# Nanobody substitutions against a Marinimicrobia DUF5666 protein

The target is a DUF5666 domain-containing protein from a Marinimicrobia bacterium. The site is made mostly of loops, with a short piece of strand alongside.

Target sequence: MRKLFFIAVLFIFVVCEDEEEPLEEPLCNIKATLEDYSDLDGCGFVIMLKDSTILEIGDYDEEPDFSFRDGMAVNISYEQMESIATICMVGPIVRITCMEKNGNDG

Starting nanobody (VHH): QLQLVESGGGLVQAGGSLRLSCTASGSYTAMGWFRQGPGKEREFVASIRVSSGRTYYADSVKGRFTISRDNAKNTLYLQMNSLKSEDTAVYYCAAPAEGSTSRMLIHWGKGTRVTVSS

Modelled complex:
């Protein structure tokens, strides 16, 4: 991200790092469903995408402030975690960059 | 000692097919295929739960790849159809380590190379 405000260099000495263009907020717009796979070894809640692709949750940027329920609809954004696998083995492992309840508590 | 031995890799034209095999020396709850393309990190491809036969696929291979297992031979297969240049990778067989308290402990094969030429 580049800021082109060289003219404010003297004033920017105090706020130059804050004048950098903010990191793009992740779009939390992928519709998905939480599924409880706790009956499988090494699994817990997983994410089912609309095409039935399963994602394993490896990490969060920010942990959700709500409790998970089987079948709960969520909106997410994520990044695939590479060179990692778990004994669950039901899909790619992801780092959740955003997760929100989808509309009503459902 | 667990051993996973892949075979069946090779050079194939785009649109072609290839079948990978992985022979295992032990019993596992699941088995799967992962791949590492040039300059990329290793990624999940497909898996099968041994007792139920349920299968799971990465989005990029759904409809083109089919995972299966022959119980009598303790052999895992990956049938790869409609191959694309993006499928070029070293393919690894993987299975969970038995008796481990670590959910990250996976036994890996040595890999078999697949090259898809345009």
């Amino acid at each position: 991200m580049r800021k082109l405000f060289f003219i404010a260099v003297l004033f920017i000495f105090v706020v130059c790092e804050d004048e950098e263009e903010p990191l793009e907020e992740p779009l939390c717009n992928i519709k998905a469903t939480l599924e409880d796979y706790s009956d499988l070894d090494g699994c817990g809640f997983v994410i089912m995408l609309k095409d039935s692709t399963i994602l394993e949750i490896g990490d969060y940027d920010e942990e959700p402030d709500f409790s998970f329920r089987d079948g709960m609809a969520v909106n997410i954004s994520y990044e695939q975690m590479e060179s990692i696998a778990t004994i669950c083995m039901v899909g790619p492992i992801v780092r959740i960059t955003c997760m929100e309840k989808n509309g009503n508590d459902g | 000692q667990l051993q996973l031995v892949e075979s069946g890799g090779g050079l194939v034209q785009a649109g072609g097919s290839l079948r990978l095999s992985c022979t295992a020396s032990g019993s596992y709850t699941a088995m799967g295929w992962f791949r590492q393309g040039p300059g990329k990190e290793r990624e999940f491809v497909a898996s099968i739960r041994v007792s139920s036969g349920r299968t799971y696929y990465a989005d990029s291979v759904k409809g083109r790849f089919t995972i299966s297992r022959d119980n009598a031979k303790n052999t895992l297969y990956l049938q790869m159809n409609s191959l694309k240049s993006e499928d070029t990778a070293v393919y690894y067989c993987a299975a969970p380590a038995e008796g481990s308290t670590s959910r990250m402990l996976i036994h890996w094969g040595k890999g078999t190379r697949v090259t898809v030429s345009s």

Every structure and every effect on binding described here is computed, not measured. Numbering is sequential along each chain and follows no antibody scheme.

The site centers on the target loop from E82 to P92, which offers a run of largely nonpolar side chains and several available backbone groups. In the starting complex, the nanobody's CDR3 lies along target I84 to I87, while its framework aromatics F34 and F44 cover target A85 and M89 to P92. Its CDR2 region reaches a neighboring patch formed by target Y37, L40, I54 and V90. This design is the first baseline, and each variant is built on and compared with the baseline current at the time.

## R49S and R103V

This pair is computed to be strongly unfavorable, and the baseline stands. In CDR2, R49 normally leans on target L40 and hydrogen bonds to the backbone of target C88. In CDR3, R103 rests on target T86 and pairs its main chain with that of target I87. With both arginines shortened, the nanobody cannot be placed reliably, and the cost cannot be divided between them.

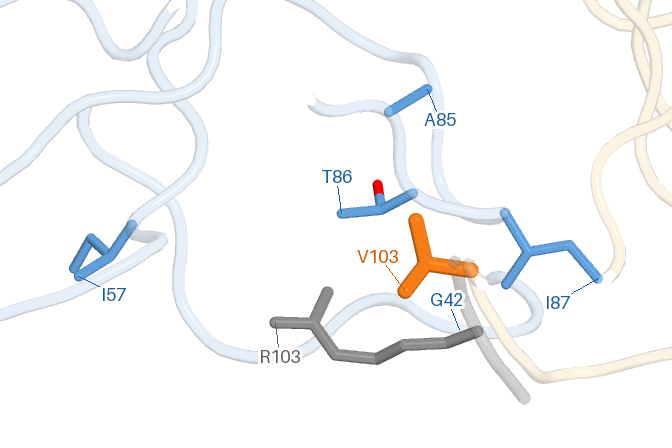
R103V is shown with target G42, I57, A85, T86 and I87, with the old side chain gray, the new one orange and target residues blue. Only one of the repeated predictions is pictured each time, with dashes for its possible hydrogen bonds; the text counts only contacts that most of the models share.

## P96V and I106D

Together these CDR3 substitutions are computed to be about neutral, and they are not kept. V96 retains the proline's contact with target I87 but loses target M89, and D106 gives up the isoleucine's packing along target A85 to I87. Meanwhile binder L105 and R49 gain hydrogen bonds to the target backbone, at A85 and I87 respectively, while binder R42 and K62 lose some hydrogen bonding. The gains and losses may simply cancel.

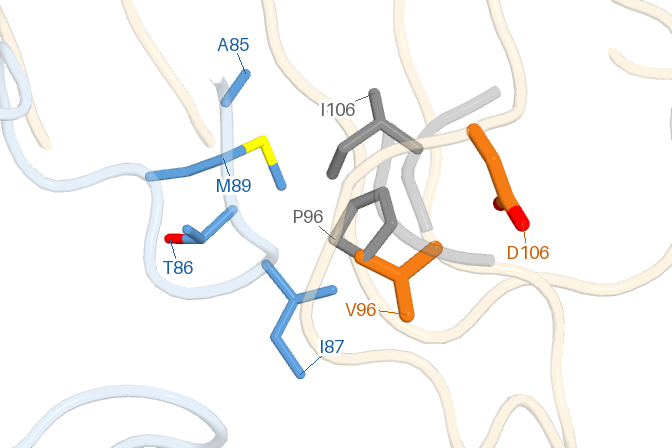
I106D and P96V are shown with target A85, T86, I87 and M89.

## M31A and Y56F

The computed effect is favorable, and both substitutions enter the baseline. Position 31, at the end of CDR1, only grazes target M89 with either side chain. At the end of CDR2, F56 meets target Y37, I54 and V90 just as the tyrosine does, so that packing needs no hydroxyl. The gains appear elsewhere: binder R49 adds hydrogen bonds to the backbone of target D41 and I87, and binder R42 settles against target S83. Either substitution could be responsible.

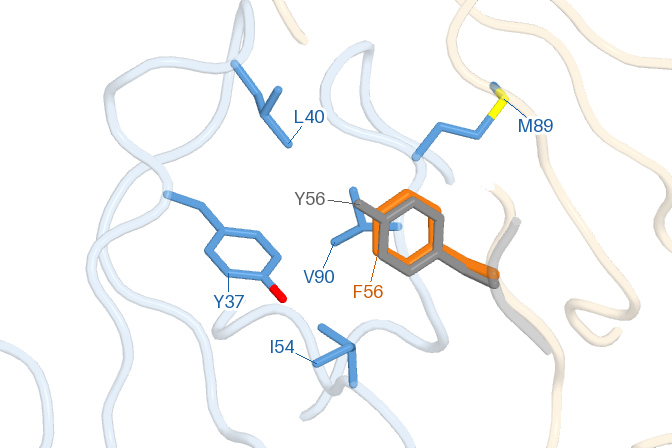
Y56F is shown with target Y37, L40, I54, M89 and V90.

## P96V

On its own, P96V is computed to be unfavorable and is set aside. The valine again reaches target I87 but not M89, this time with nothing gained elsewhere. The proline's ability to touch both side chains is probably worth something in this baseline.

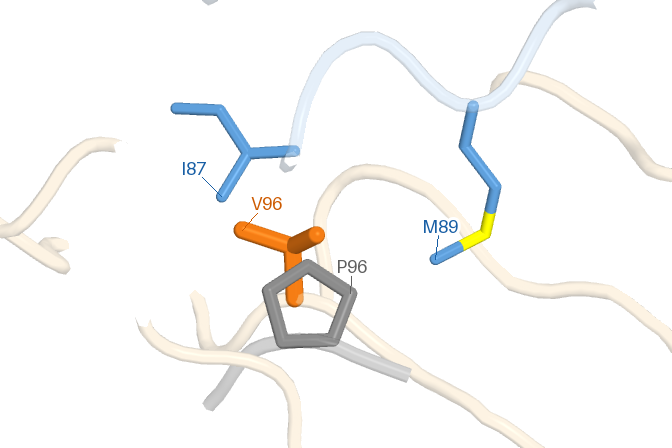
P96V is shown with target I87 and M89.

## R103T

Threonine at 103 is also computed to be unfavorable, so the arginine stays. T103 still lies against target T86, but the main-chain hydrogen bond to target I87 disappears, and binder M104 lets go of target I84 and T86. Threonine has the same backbone groups as arginine, so the likely explanation is that its β-branched side chain changes how this stretch of CDR3 sits.

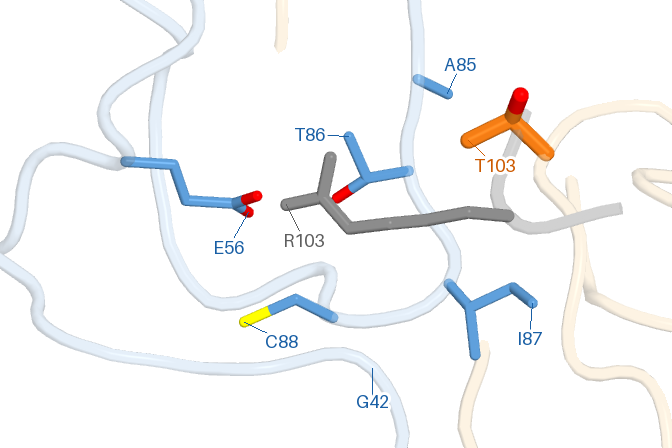
R103T is shown with target G42, E56, A85, T86, I87 and C88.

## A94G

Removing this methyl group at the base of CDR3 has an unfavorable computed effect, and alanine is retained. Neither residue does more than brush target M89, yet binder I106 loses target T86 and binder R42 loses its packing against target S83. The alanine may support the loop from behind, where glycine would leave a gap and more backbone freedom.

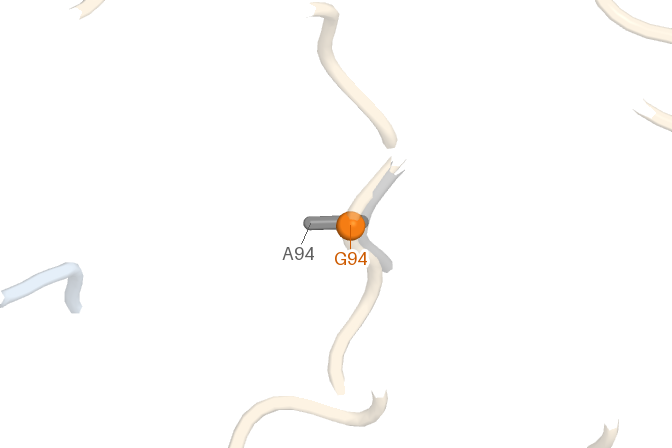
A94G is shown, with no target residue close enough to be drawn.

## P96Y

P96Y is computed to be unfavorable, leaving the baseline unchanged. Like valine, tyrosine contacts target I87 and misses M89, and here binder I106 also loses target I87. The large ring buys no new contact and may compete with I106 for the same surface.

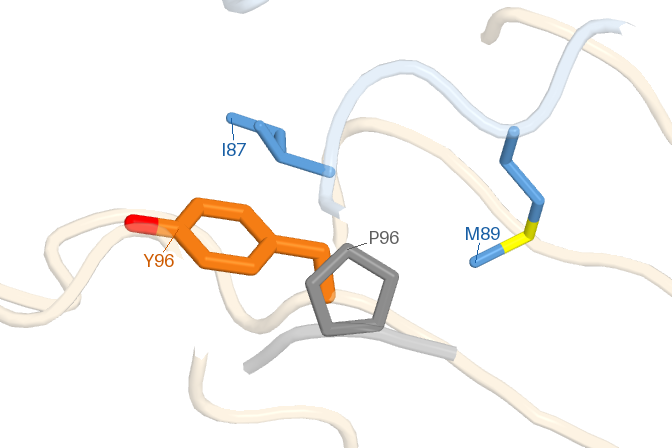
P96Y is shown with target I87 and M89.

## M104S

The prediction for M104S is unfavorable, and it is dropped. Methionine spans target I84 and T86, whereas serine merely skims target I87. Its CDR3 neighbors suffer too: R103 loses the main-chain bond to target I87, and I106 loses target T86. A sizable side chain at 104 seems to hold the whole segment in register.

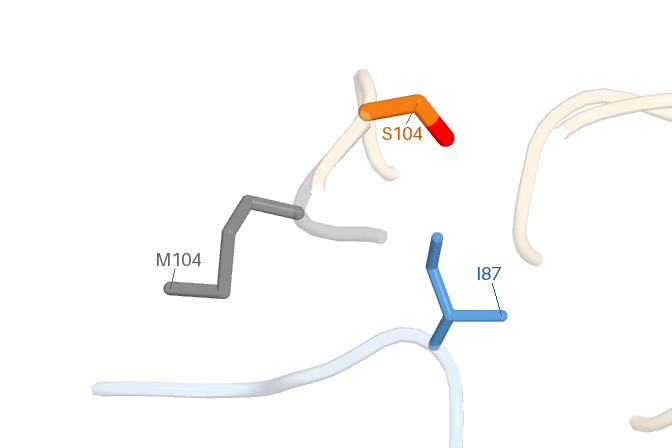
M104S is shown with target I87, with the old binder laid onto the new pose.

## P96V and M104Y

This combination is computed to be favorable and becomes the baseline. Y104 covers target I84 and T86 as the methionine does, V96 touches target I87, and binder F44 picks up target M89. Since P96V alone is unfavorable on the same baseline, the gain points to M104Y, at least in the presence of valine. A broad, rigid ring plausibly fits across those target side chains better than a flexible thioether.

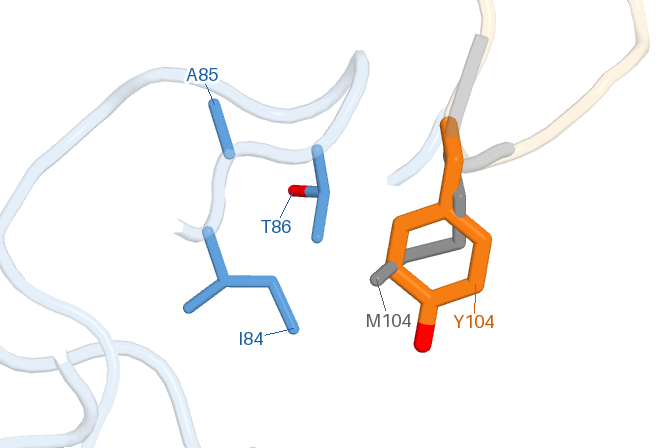
M104Y is shown with target I84, A85 and T86.

## G32Q and T101I

The computed outcome is strongly unfavorable, and neither substitution is kept. In the baseline, G32, just after CDR1, is at the fringe of target M89, and T101 in CDR3 is at the fringe of target I87. The variant has no dependable bound arrangement to inspect. Glutamine might crowd the space around the target methionine, but the isoleucine cannot be ruled out.

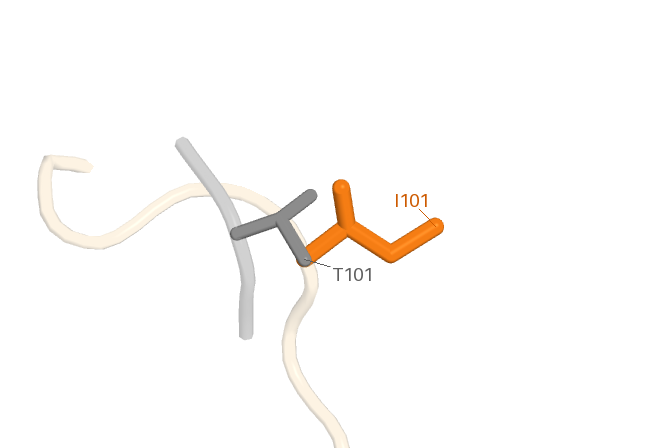
T101I is shown with the variant laid onto the earlier design's pose and no target residue close enough to be drawn.

## A31V and S47M

These larger side chains are computed to be very unfavorable, so the baseline holds. S47, at the start of CDR2, both touches target M89 and hydrogen bonds to its backbone, while binder A31 lies just within reach of the same residue. The variant removes that hydroxyl and adds bulk at both positions. A lost bond and crowding are reasonable suspects, though the modelled complex is too uncertain to show either.

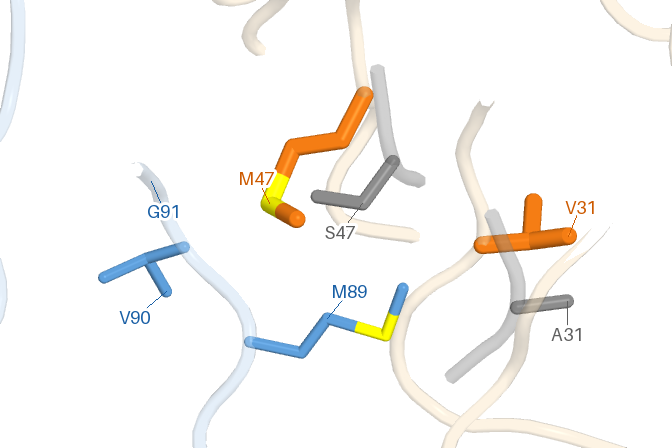
S47M and A31V are shown with target M89, V90 and G91.

## F56Y and S102G

This variant is computed to be strongly unfavorable and is discarded. The ring at 56 keeps target V90 but trades target Y37 for I54, and binder R54 loses a hydrogen bond that it makes to target Y37 in this baseline. In CDR3, G102 loses the serine's glancing contact with target I87. These modest shifts do not readily explain so large a penalty, although extra loop flexibility from glycine could contribute.

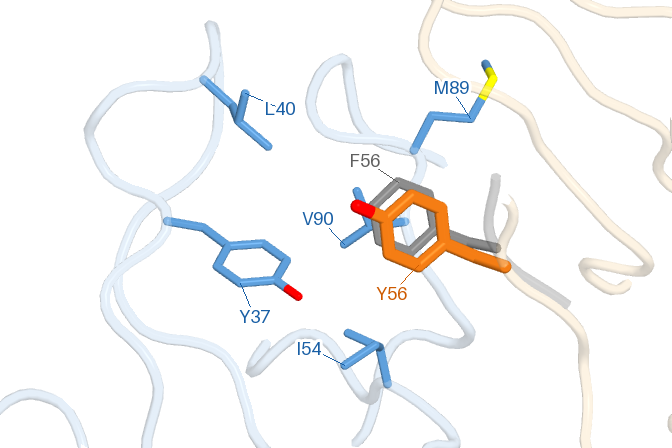
F56Y is shown with target Y37, L40, I54, M89 and V90.

## F56I and S102F

Here too the prediction is strongly unfavorable, and the baseline remains. Isoleucine replaces the flat ring that lies against target Y37 and V90, while phenylalanine puts considerable bulk where serine hardly reaches target I87. Either could disturb the fit, and no trustworthy complex emerges to tell them apart.

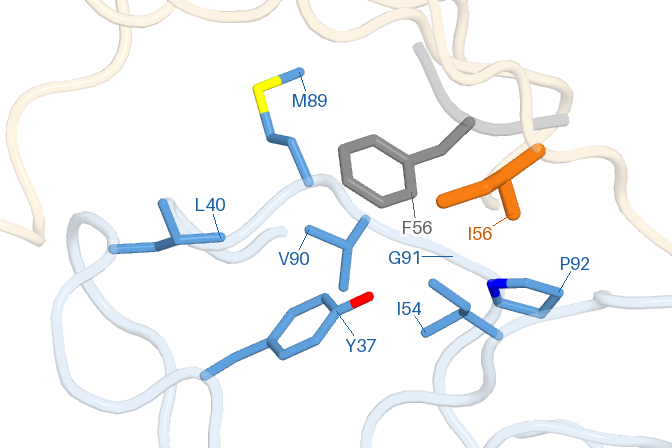
F56I is shown with target Y37, L40, I54, M89, V90, G91 and P92.

## F56I and R103V

Pairing F56I with R103V is computed to be highly unfavorable, and neither is carried forward. The substitutions affect both the packing against target Y37 and V90 and the CDR3 segment along target T86 and I87, and the nanobody's placement becomes uncertain. Valine is β-branched like threonine, so the result fits the reading of R103T, although the share due to F56I is unknown.

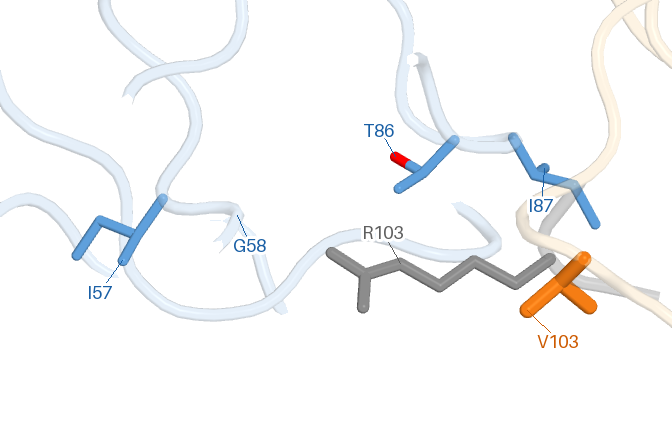
R103V is shown with target I57, G58, T86 and I87.

## A31P and A95L

The computed effect of this pair is strongly unfavorable, so both alanines stay. P31 makes fuller contact with target M89, while L95, at the base of CDR3, loses touch with it. There are gains, including a salt bridge from binder R103 to target E56, but binder R42 and R49 lose hydrogen bonds to target S83 and D41 respectively, and binder F44 leaves target P92. Proline and leucine may distort the bases of their loops, at a cost the new contacts do not repay.

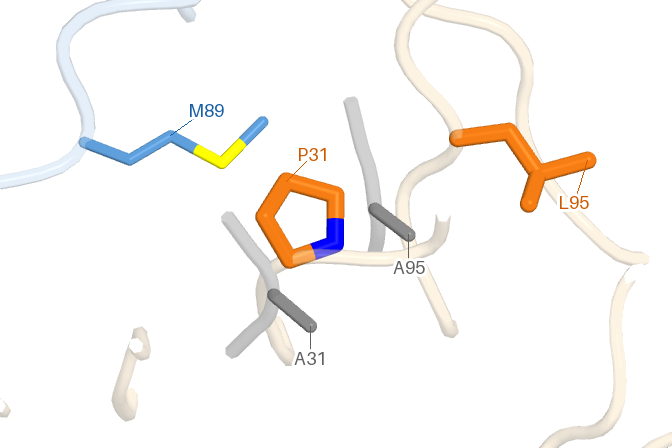
A31P and A95L are shown with target M89.

## I106D

I106D is computed to be favorable and joins the baseline. The isoleucine lies along target A85, T86, I87 and M89, whereas the aspartate makes no lasting contact. However, binder L105 now pairs its main chain with target A85, and binder R49 and F56 both reach target L40. These gains apparently outweigh that lost packing and further losses at target Y37, S83 and P92.

The L105 bond also appears in the earlier variant combining P96V and I106D. A charged residue that prefers solvent may let its neighbor settle onto the target loop, which could have offset the cost of P96V in that neutral pair.

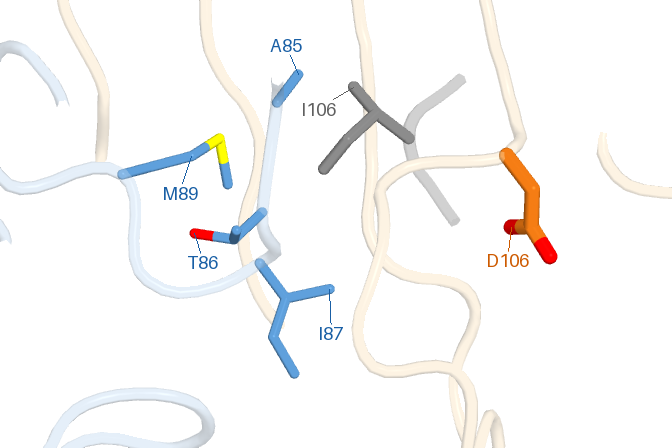
I106D is shown with target A85, T86, I87 and M89.

## F56H and Y104F

These ring swaps are computed to be unfavorable and are not adopted. F104 keeps the tyrosine's contacts with target I84 and T86, but H56 holds only target V90, losing L40 and I54. The smaller, more polar imidazole looks like the weaker match to this aliphatic patch, though the missing hydroxyl at 104 may also matter.

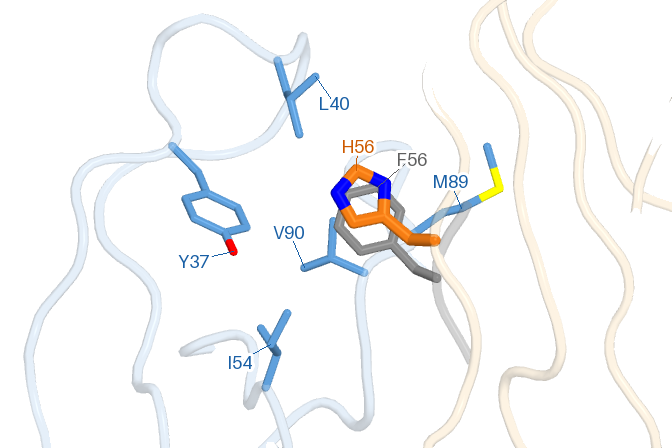
F56H is shown with target Y37, L40, I54, M89 and V90.

## R54Y and F56W

The prediction for this CDR2 pair is unfavorable, and the baseline is retained. Binder R54 lightly touches target Y37 and L40, while Y54 finds no stable partner. W56 keeps target L40 and V90 but loses target I54, and binder R49 comes away from target L40. The added aromatic bulk seems to fit the patch less closely.

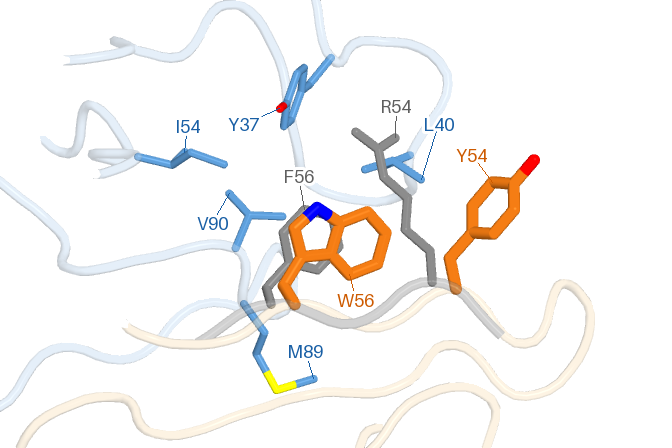
F56W and R54Y are shown with target Y37, L40, I54, M89 and V90.

## M31A, Y56F, P96V, M104Y and I106D together

The best design carries these substitutions and is computed to be far more favorable than the start, with moderate confidence in its predicted interface.

Final nanobody: QLQLVESGGGLVQAGGSLRLSCTASGSYTAAGWFRQGPGKEREFVASIRVSSGRTFYADSVKGRFTISRDNAKNTLYLQMNSLKSEDTAVYYCAAVAEGSTSRYLDHWGKGTRVTVSS

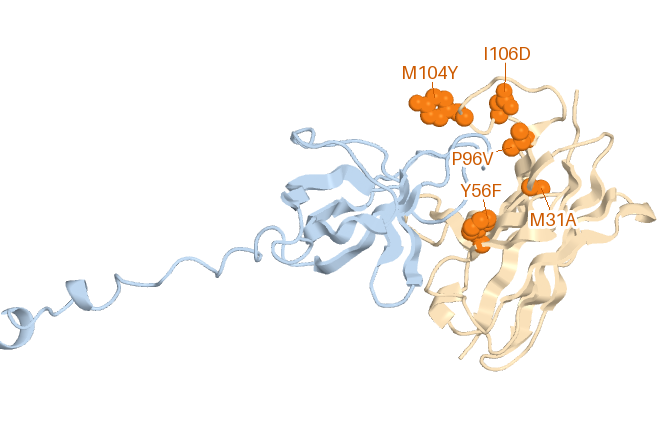
The whole final complex is shown with the target pale blue, the binder pale orange and the side chains that differ from the start as orange spheres.

## What this target wants from a binder

The predictions favor a binder that hydrogen bonds to the backbone of the target's central loop while covering its nonpolar side chains. In CDR3, R103 and L105 pair their main chains with target I87 and A85. Between them, position 104 does best with a large side chain such as tyrosine across target I84 and T86. At binder position 106, aspartate is favored over isoleucine despite making no steady contact. Binder V96 touches target I87 but shows no benefit on its own.

Around target M89, the favored arrangement uses the binder aromatics F34 and F44, a small hydrogen-bonding residue at 47, and small residues at 31, 32 and 95. Binder W108 covers target A85, and binder R49 reaches the backbone of target D41 and C88. At binder position 56, the best variants carry phenylalanine against target L40, I54 and V90, though every alternative there comes with a second substitution.

The predictions disfavor glycine at binder position 94, tyrosine at 96, threonine at 103 and serine at 104. On the less direct evidence of paired substitutions, they also argue against shortening binder R49, placing valine at 103, or adding bulk to the small binder residues around target M89.